Researcher: The target is a bacterial PIN domain-containing protein, with this sequence: MSVPCAPAAAELPPAIVLDTHVLLDWLVFRDARLRPLEAALVAGHLRWIAVPAMRDEWDAVLARGVGADRGVAAADVDAAWARHVHWHAPTPEAVGLRHRCSDPSDQKFIDLALHAGARWLLSRDRAVLKLARRARPFGVEITTPETWSARLGLP

The starting minibinder is: MSEEERLEERFRELERRPDFRRLLQQFMERVRRRRGGDVSVDDLDEDEFDDLKDFLDDNLGDFFFEPFQDVYGDEEYTERFREFLSRQQ

Structure prediction before any mutation:
């Protein structure tokens, strides 16, 4: 797998979709395993794409108190999203590649990755990861952050 | 410890579970009954192999899922896991 740095002919770096758990690990819990992701985003080697429903889910999760003991200020969350995110219009449901779990809220990550042609979807969700083989013909690699960084030779 | 050594240790931990071989045999019996013939792990198609991984996850839970997450998203790990399971028959 080549480094995500765009070839000279490409207009945009490859796109990546992040599920809510990965986002929490990165922005709230500051898990060191997400440092390679952040470095790639800062360097302009990747585009994190999202639809508004993903921000709605993020807000709902924080409103329920997840990560409250970490003392993350709302302004810091807003700044992190504004610095890194590339907003995409809502996407239709991806036909033929449905989330197998009973939680339909994860389908939006799969839908966006397929419709926008994302290179990667990073997740820790059991049901999302189980779709990895079926997503491959669409050009989307579904995997964990640590496997993603290891495949790319990132520390 | 190398990545290969870590993977082999995870395989040995799975082998030590007394229910692991029973579960594998139970799944393979279902496939053999459905196909009407002798089938080994090497004969499983991609969908049947996904079903085996799901069966192990359902029955072993996080003991299986957490150390083996890569078998869903990484072709090399998937290949290694298929080889491991073939040795258990």
């Amino acid at each position: 797998m080549s480094v995500p740095c765009a070839p000279a002919a490409a207009e945009l770096p490859p796109a990546i979709v992040l599920d809510t758990h990965v986002l929490l690990d990165w922005l709230v819990f500051r898990d060191a395993r997400l440092r390679p992701l952040e470095a790639a985003l800062v360097a302009g080697h990747l585009r994190w794409i999202a639809v508004p429903a993903m921000r709605d889910e993020w807000d709902a999760v924080l409103a329920r108190g997840v990560g409250a003991d970490r003392g993350v200020a709302a302004a810091d969350v807003d700044a992190a999203w504004a610095r890194h995110v590339h907003w995409h219009a809502p996407t239709p449901e991806a036909v033929g590649l449905r989330h197998r779990c009973s939680d339909p809220s994860d389908q939006k990550f799969i839908d966006l990755a397929l419709h926008a042609g994302a290179r990667w979807l990073l997740s820790r969700d059991r049901a999302v990861l189980k779709l990895a083989r079926r997503a491959r013909p669409f050009g989307v690699e579904i995997t964990t952050p640590e496997t993603w960084s290891a495949r790319l030779g990132l520390p | 410890m190398s990545e290969e050594e870590r993977l082999e240790e995870r395989f040995r931990e799975l082998e030590r579970r007394p229910d692991f071989r029973r579960l594998l045999q139970q799944f393979m019996e279902r496939v053999r009954r459905r196909r009407g013939g002798d089938v080994s792990v090497d004969d499983l198609d991609e969908d049947e192999f996904d079903d085996l991984k799901d069966f192990l996850d359902d029955n072993l839970g996080d003991f299986f899922f957490e150390p083996f997450q890569d078998v869903y998203g990484d072709e090399e790990y998937t290949e290694r896991f298929r080889e491991f399971l073939s040795r258990q028959q």

Modeller: Every structure and outcome here comes from prediction, and no binding has been measured.

Researcher: The first step changes the binder's glutamate 46 to aspartate and phenylalanine 49 to isoleucine, both in helix 3. Glu46 rests against the target's Arg133, while Phe49 has no lasting target contact. What happens?

Modeller: The pair scores below the starting design, which remains the incumbent. The model cannot place this variant reliably, so there are no new contacts to interpret.

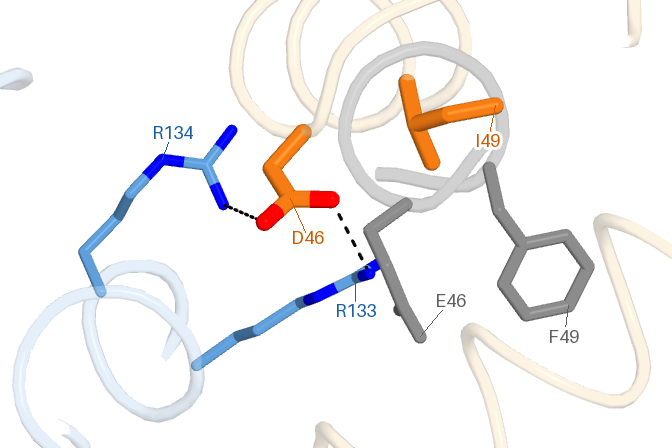
Glutamate 46 to aspartate and phenylalanine 49 to isoleucine near target Arg133 and Arg134, with old side chains gray, new ones orange and target residues blue. Here and below, any dashes link polar atoms that lie close in one sampled model; the discussion ignores those that don't recur across predictions.

Researcher: What about aspartate 57 to proline with tyrosine 72 to phenylalanine? Asp57 forms salt bridges with the target's Arg126 and Lys130, and Tyr72 lies against its Leu129 and Lys130.

Modeller: That ranks worse, with an uncertain pose. Proline removes a charge and may distort helix 3, though losing the tyrosine hydroxyl could also matter.

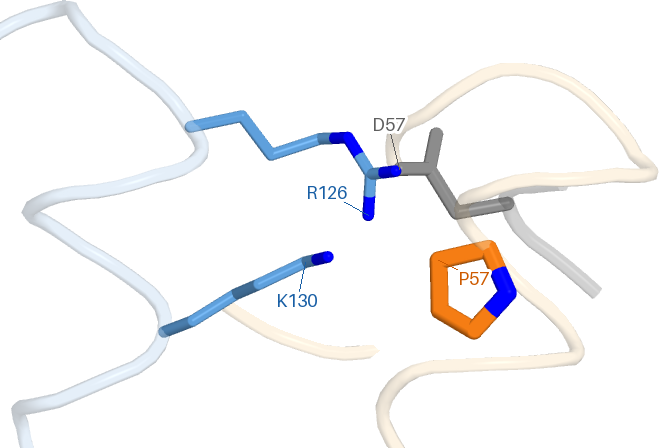
Aspartate 57 to proline, with target Arg126 and Lys130.

Researcher: Next is glycine 73 to methionine, in helix 5. Gly73 only grazes the target's Ala132, Arg136 and Ile142.

Modeller: This is predicted to strengthen binding and becomes the incumbent. Met73 packs against target Ala132, Thr143 and Thr144, with backbone hydrogen bonds to Arg136 and Arg151. Its flexible, nonpolar side chain probably fills space that glycine leaves empty.

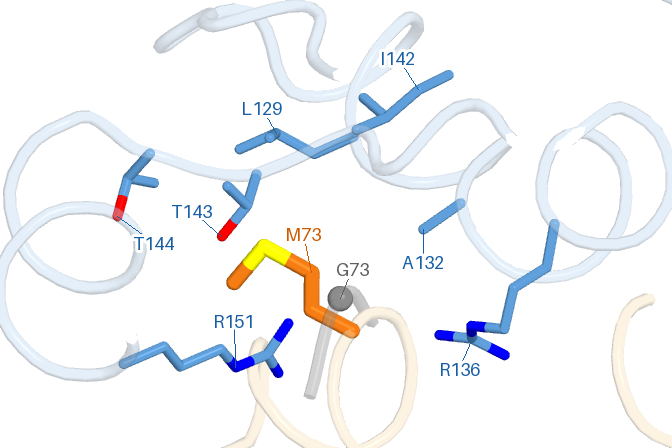
Glycine 73 to methionine among target residues including Ala132, Arg136, Thr143, Thr144 and Arg151.

Researcher: On that design, take phenylalanine 65 to leucine and aspartate 74 to glycine. Phe65, in helix 4, sits against target Arg126 and Leu129, and Asp74, in a loop, pairs with target Arg151.

Modeller: The predicted loss is large, and no dependable pose emerges. An aromatic ring and a charge pair disappear together, so either could be responsible.

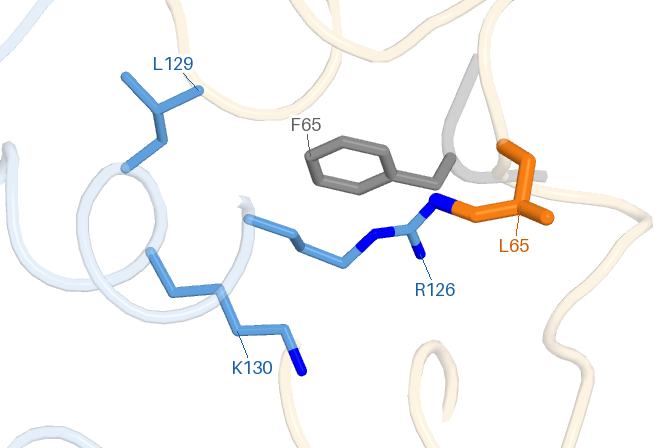
Phenylalanine 65 to leucine, with target Arg126, Leu129 and Lys130.

Researcher: And phenylalanine 49 to isoleucine alone? Phe49 still makes no consistent contact with the target.

Modeller: It scores far below the incumbent, and the binder's placement is uncertain. Target contacts don't explain this. The ring may support the binder's own fold, and isoleucine, branched near the backbone, is also less suited to a helix.

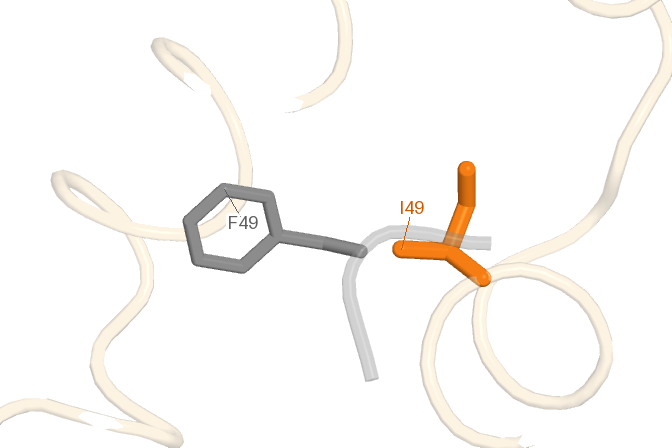
Phenylalanine 49 to isoleucine, with no target residue close enough to draw.

Researcher: Now aspartate 54 to tyrosine and glutamate 75 to arginine. Asp54 touches and pairs with target Lys130, as Glu75, in helix 6, does with target Arg136.

Modeller: Together they are computed to be strongly unfavorable, without a trustworthy pose. Removing acids and adding a positive charge probably suits this basic surface poorly.

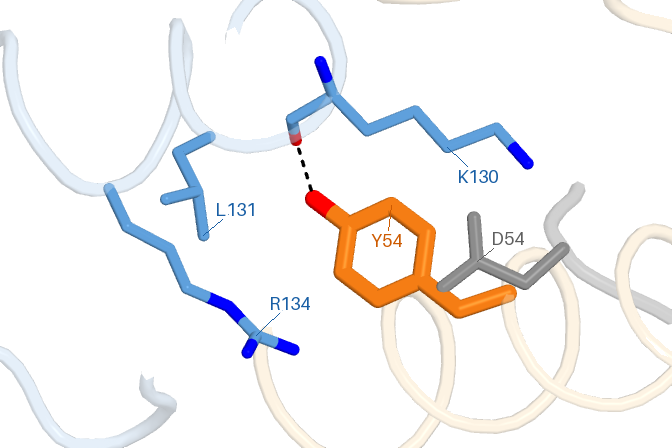
Aspartate 54 to tyrosine, with target Lys130, Leu131 and Arg134.

Researcher: How about aspartate 57 to alanine with glutamate 75 to glutamine? Those acids pair with the target's Arg126 and Lys130, and with its Arg136, respectively.

Modeller: They rank far worse, again with no reliable placement. Both new residues suit helices, which points toward lost charge as the cause, although the two sites can't be separated.

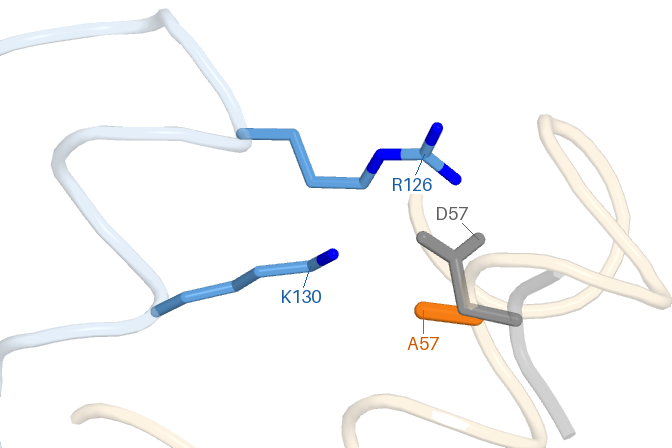
Aspartate 57 to alanine, with target Arg126 and Lys130.

Researcher: What does phenylalanine 65 to tyrosine do, where the ring meets target Arg126 and Leu129?

Modeller: It is predicted to weaken binding. Tyr65 only brushes Arg126. The binder's Asp54 gains a salt bridge to Arg134, but Asp62 loses its pairing with Arg126, Asp74 its pairing with Arg151, and Met73 its packing on Thr144. The added hydroxyl may fit poorly and shift the binder.

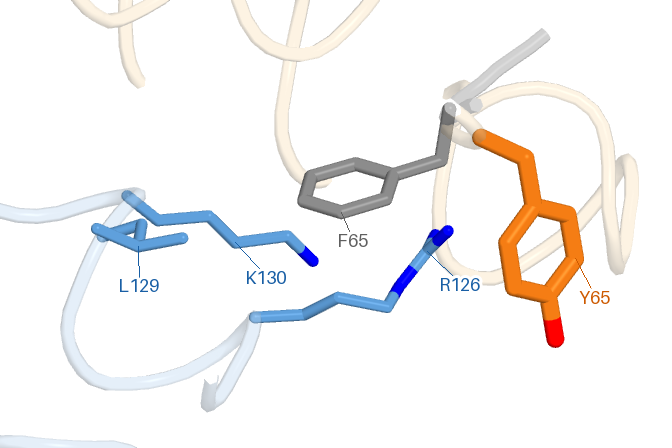
Phenylalanine 65 to tyrosine, with target Arg126, Leu129 and Lys130.

Researcher: Consider aspartate 51 to glutamate in helix 3 and tyrosine 77 to methionine in helix 6. Neither original residue keeps contact with the target.

Modeller: The pair ranks better and is carried forward. The new residues don't engage the target either, though the binder's Phe65 now packs against Lys130. Both favor helices, so the benefit may be indirect, and neither can be credited alone.

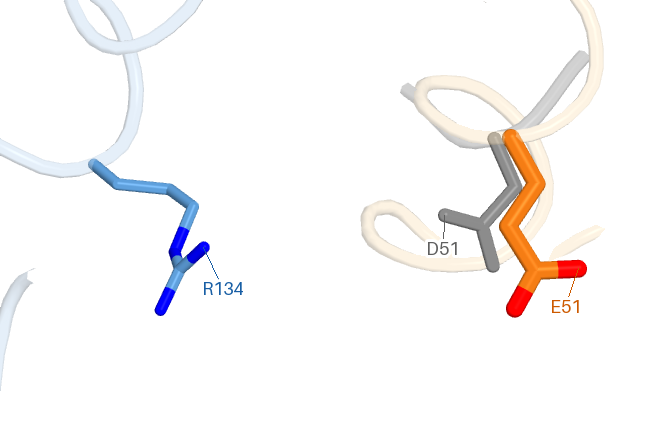
Aspartate 51 to glutamate, with target Arg134.

Researcher: And glutamate 13 to alanine, in helix 1, where Glu13 has no regular target partner?

Modeller: It scores about level with the incumbent, which stays. Ala13 has no partner either, suggesting that this acid's charge matters little.

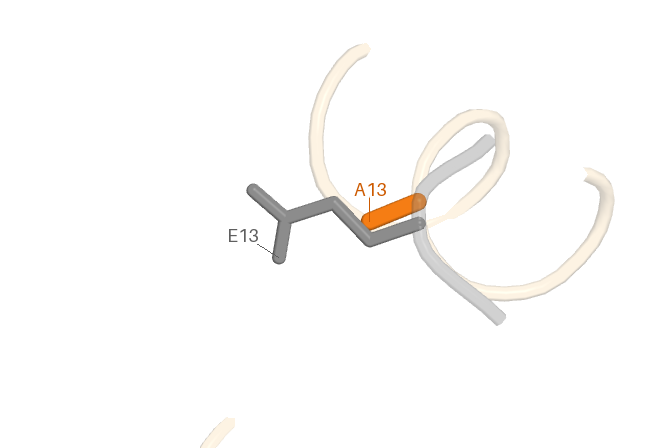
Glutamate 13 to alanine, with no target residue within drawing range.

Researcher: The next step combines lysine 53 to isoleucine, in helix 3, with aspartate 70 to methionine, in helix 5. Neither position holds a target contact in the incumbent.

Modeller: That is a predicted gain, and both substitutions are kept. Met70 packs on target Thr147, and Ile53 lightly touches Arg133. The binder's Asp47 and Asp50 gain salt bridges to Arg98, and Phe49 settles against Arg133. Meanwhile Glu46 stops packing on Arg133, Asp47 stops pairing with it, and Asp54 loses its bridge to Lys130. Added nonpolar contact could help, as could removing a positive charge near a basic surface.

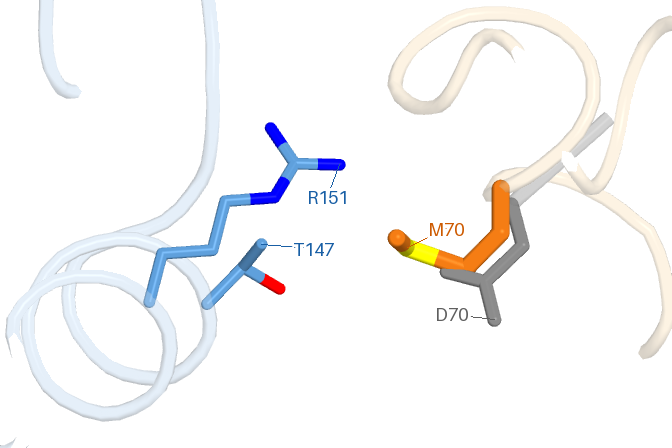
Aspartate 70 to methionine, with target Thr147 and Arg151.

Researcher: What about glutamate 3 to tyrosine with phenylalanine 49 to isoleucine? Glu3, in helix 1, has no stable target contact, and Phe49 now lies against target Arg133.

Modeller: This ranks far worse, and the pose is unresolved. That agrees with the result for Ile49 alone, though Tyr3 may contribute.

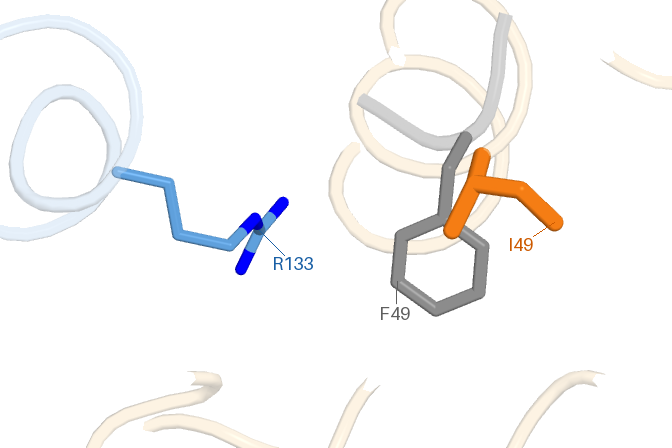
Phenylalanine 49 to isoleucine, with target Arg133.

Researcher: Then glutamate 46 to aspartate with threonine 78 to glutamate? Glu46 forms a salt bridge with target Arg133, and Thr78, in helix 6, packs on that same arginine.

Modeller: The combination is computed to be unfavorable. Asp46 keeps the bridge and adds a backbone hydrogen bond to Arg133, while Glu78 packs on Arg133 and pairs with it and Arg136. The binder's Asp54 regains Lys130, and Met73 regains Ala132. These contacts don't account for the loss, and they show that extra salt bridges need not improve a prediction.

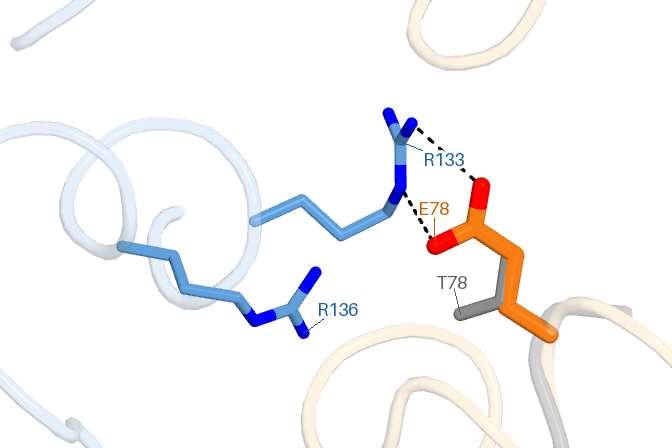
Threonine 78 to glutamate, with target Arg133 and Arg136.

Researcher: Suppose phenylalanine 49 to isoleucine accompanies threonine 78 to glutamate. Both original residues rest on target Arg133.

Modeller: The result is a large predicted loss. Ile49 scarcely reaches Arg133, and Glu78 trades packing for a salt bridge. The binder's Asp50 also loses its bridge to Arg98 and its packing on Arg133 and Arg134. As before, losing the ring may unsettle helix 3.

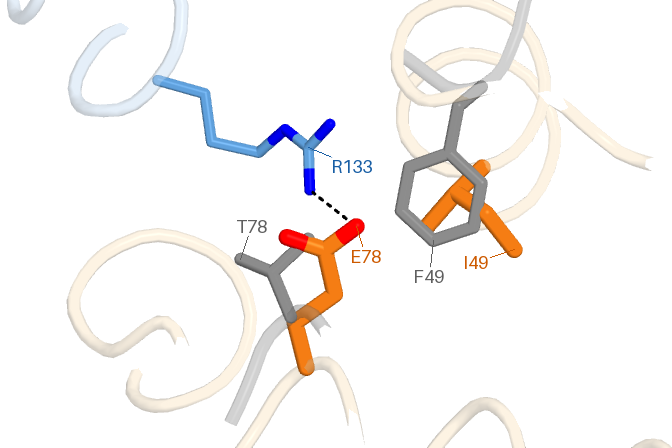
Threonine 78 to glutamate and phenylalanine 49 to isoleucine, with target Arg133.

Researcher: What of glutamate 3 to tyrosine with leucine 85 to phenylalanine, in helix 6? Neither starts with a persistent target contact.

Modeller: They score far below the incumbent. The new rings also stay off the target, and the binder's Tyr72 gains packing on Leu129, so the contacts offer no explanation.

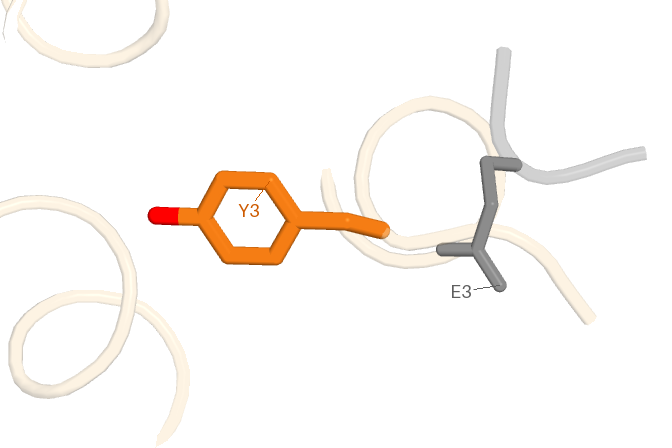
Glutamate 3 to tyrosine, with the old binder laid onto the new pose and no target residue near enough to draw.

Researcher: And glutamate 3 to tyrosine with glutamate 46 to aspartate? Glu3 is off the interface, and Glu46 pairs with target Arg133.

Modeller: This is predicted to weaken binding greatly. Tyr3 stays off the target, and Asp46 keeps the salt bridge. The binder's Phe49 loses its packing on Arg133, while Asp54 gains packing on Lys130 and Met73 a backbone hydrogen bond to Arg136. Each substitution appears only in variants that rank worse, but neither is ever isolated.

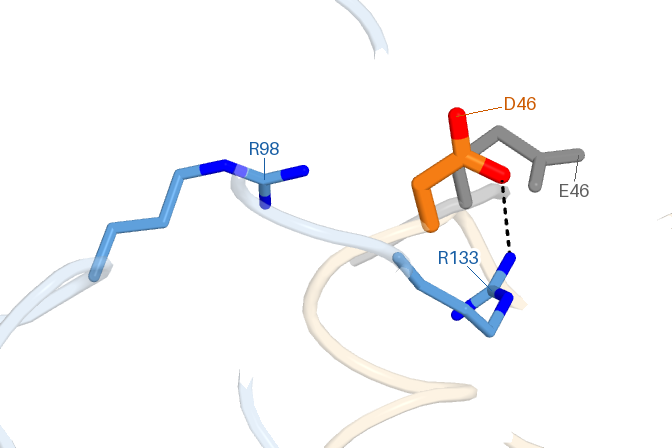
Glutamate 46 to aspartate, with target Arg98 and Arg133.

Researcher: How does phenylalanine 84 to tryptophan fare? Phe84 is in helix 6, without a steady partner on the target.

Modeller: It ranks about the same, so the incumbent stands. Trp84 doesn't engage the target either, and the larger ring seems tolerated.

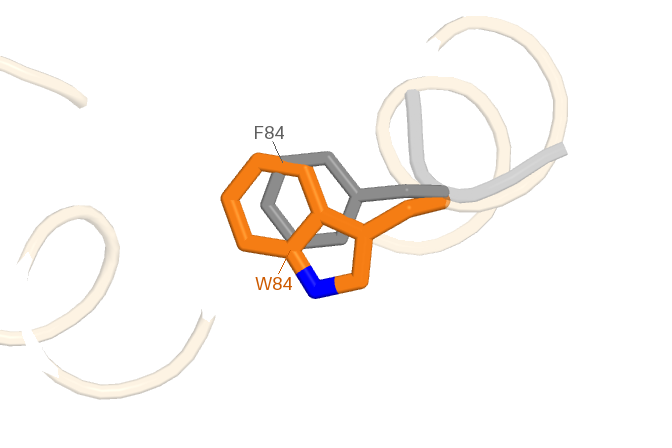
Phenylalanine 84 to tryptophan, with no target residue close enough to show.

Researcher: Which design is best overall?

Modeller: The one carrying Glu51, Ile53, Met70, Met73 and Met77. It ranks far better than the start, with a confidently predicted interface. Its sequence is: MSEEERLEERFRELERRPDFRRLLQQFMERVRRRRGGDVSVDDLDEDEFDELIDFLDDNLGDFFFEPFQMVYMDEEMTERFREFLSRQQ

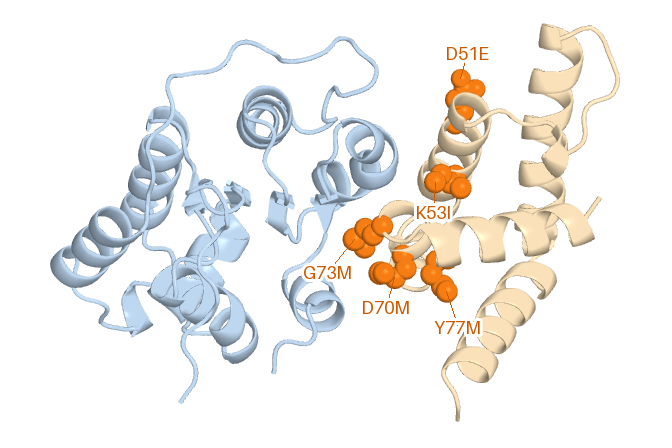
The final complex, with the target pale blue, the binder pale orange and the side chains that differ from the start as orange spheres.

Researcher: What does this target want from a binder?

Modeller: The predictions favor acids facing its largely helical, basic surface. The binder's Glu46 pairs with Arg133, Asp47 with Arg98, and Asp50 with both of those and Arg134. Asp54 pairs with Arg134, Asp57 with Arg126 and Lys130, Asp58 with Lys130, Asp62 with Arg126, and Asp74 with Arg151.

Among those charges, they favor close packing: the binder's Phe49 and Thr78 on Arg133, Phe65 on Arg126 and Leu129, Tyr72 on Lys130, Glu75 on Arg136, Met70 on Thr147, and Met73 on Leu129 and Thr143. The clearest single-substitution evidence supports methionine over glycine at 73, phenylalanine over isoleucine at 49, and phenylalanine over tyrosine at 65.

Paired substitutions argue, less directly, against removing interface acids, shortening Glu46, adding an acid at 78 or placing tyrosine at 3. The predictions thus favor keeping the existing charge pairs and aromatic rings while adding nonpolar contact from helix 5.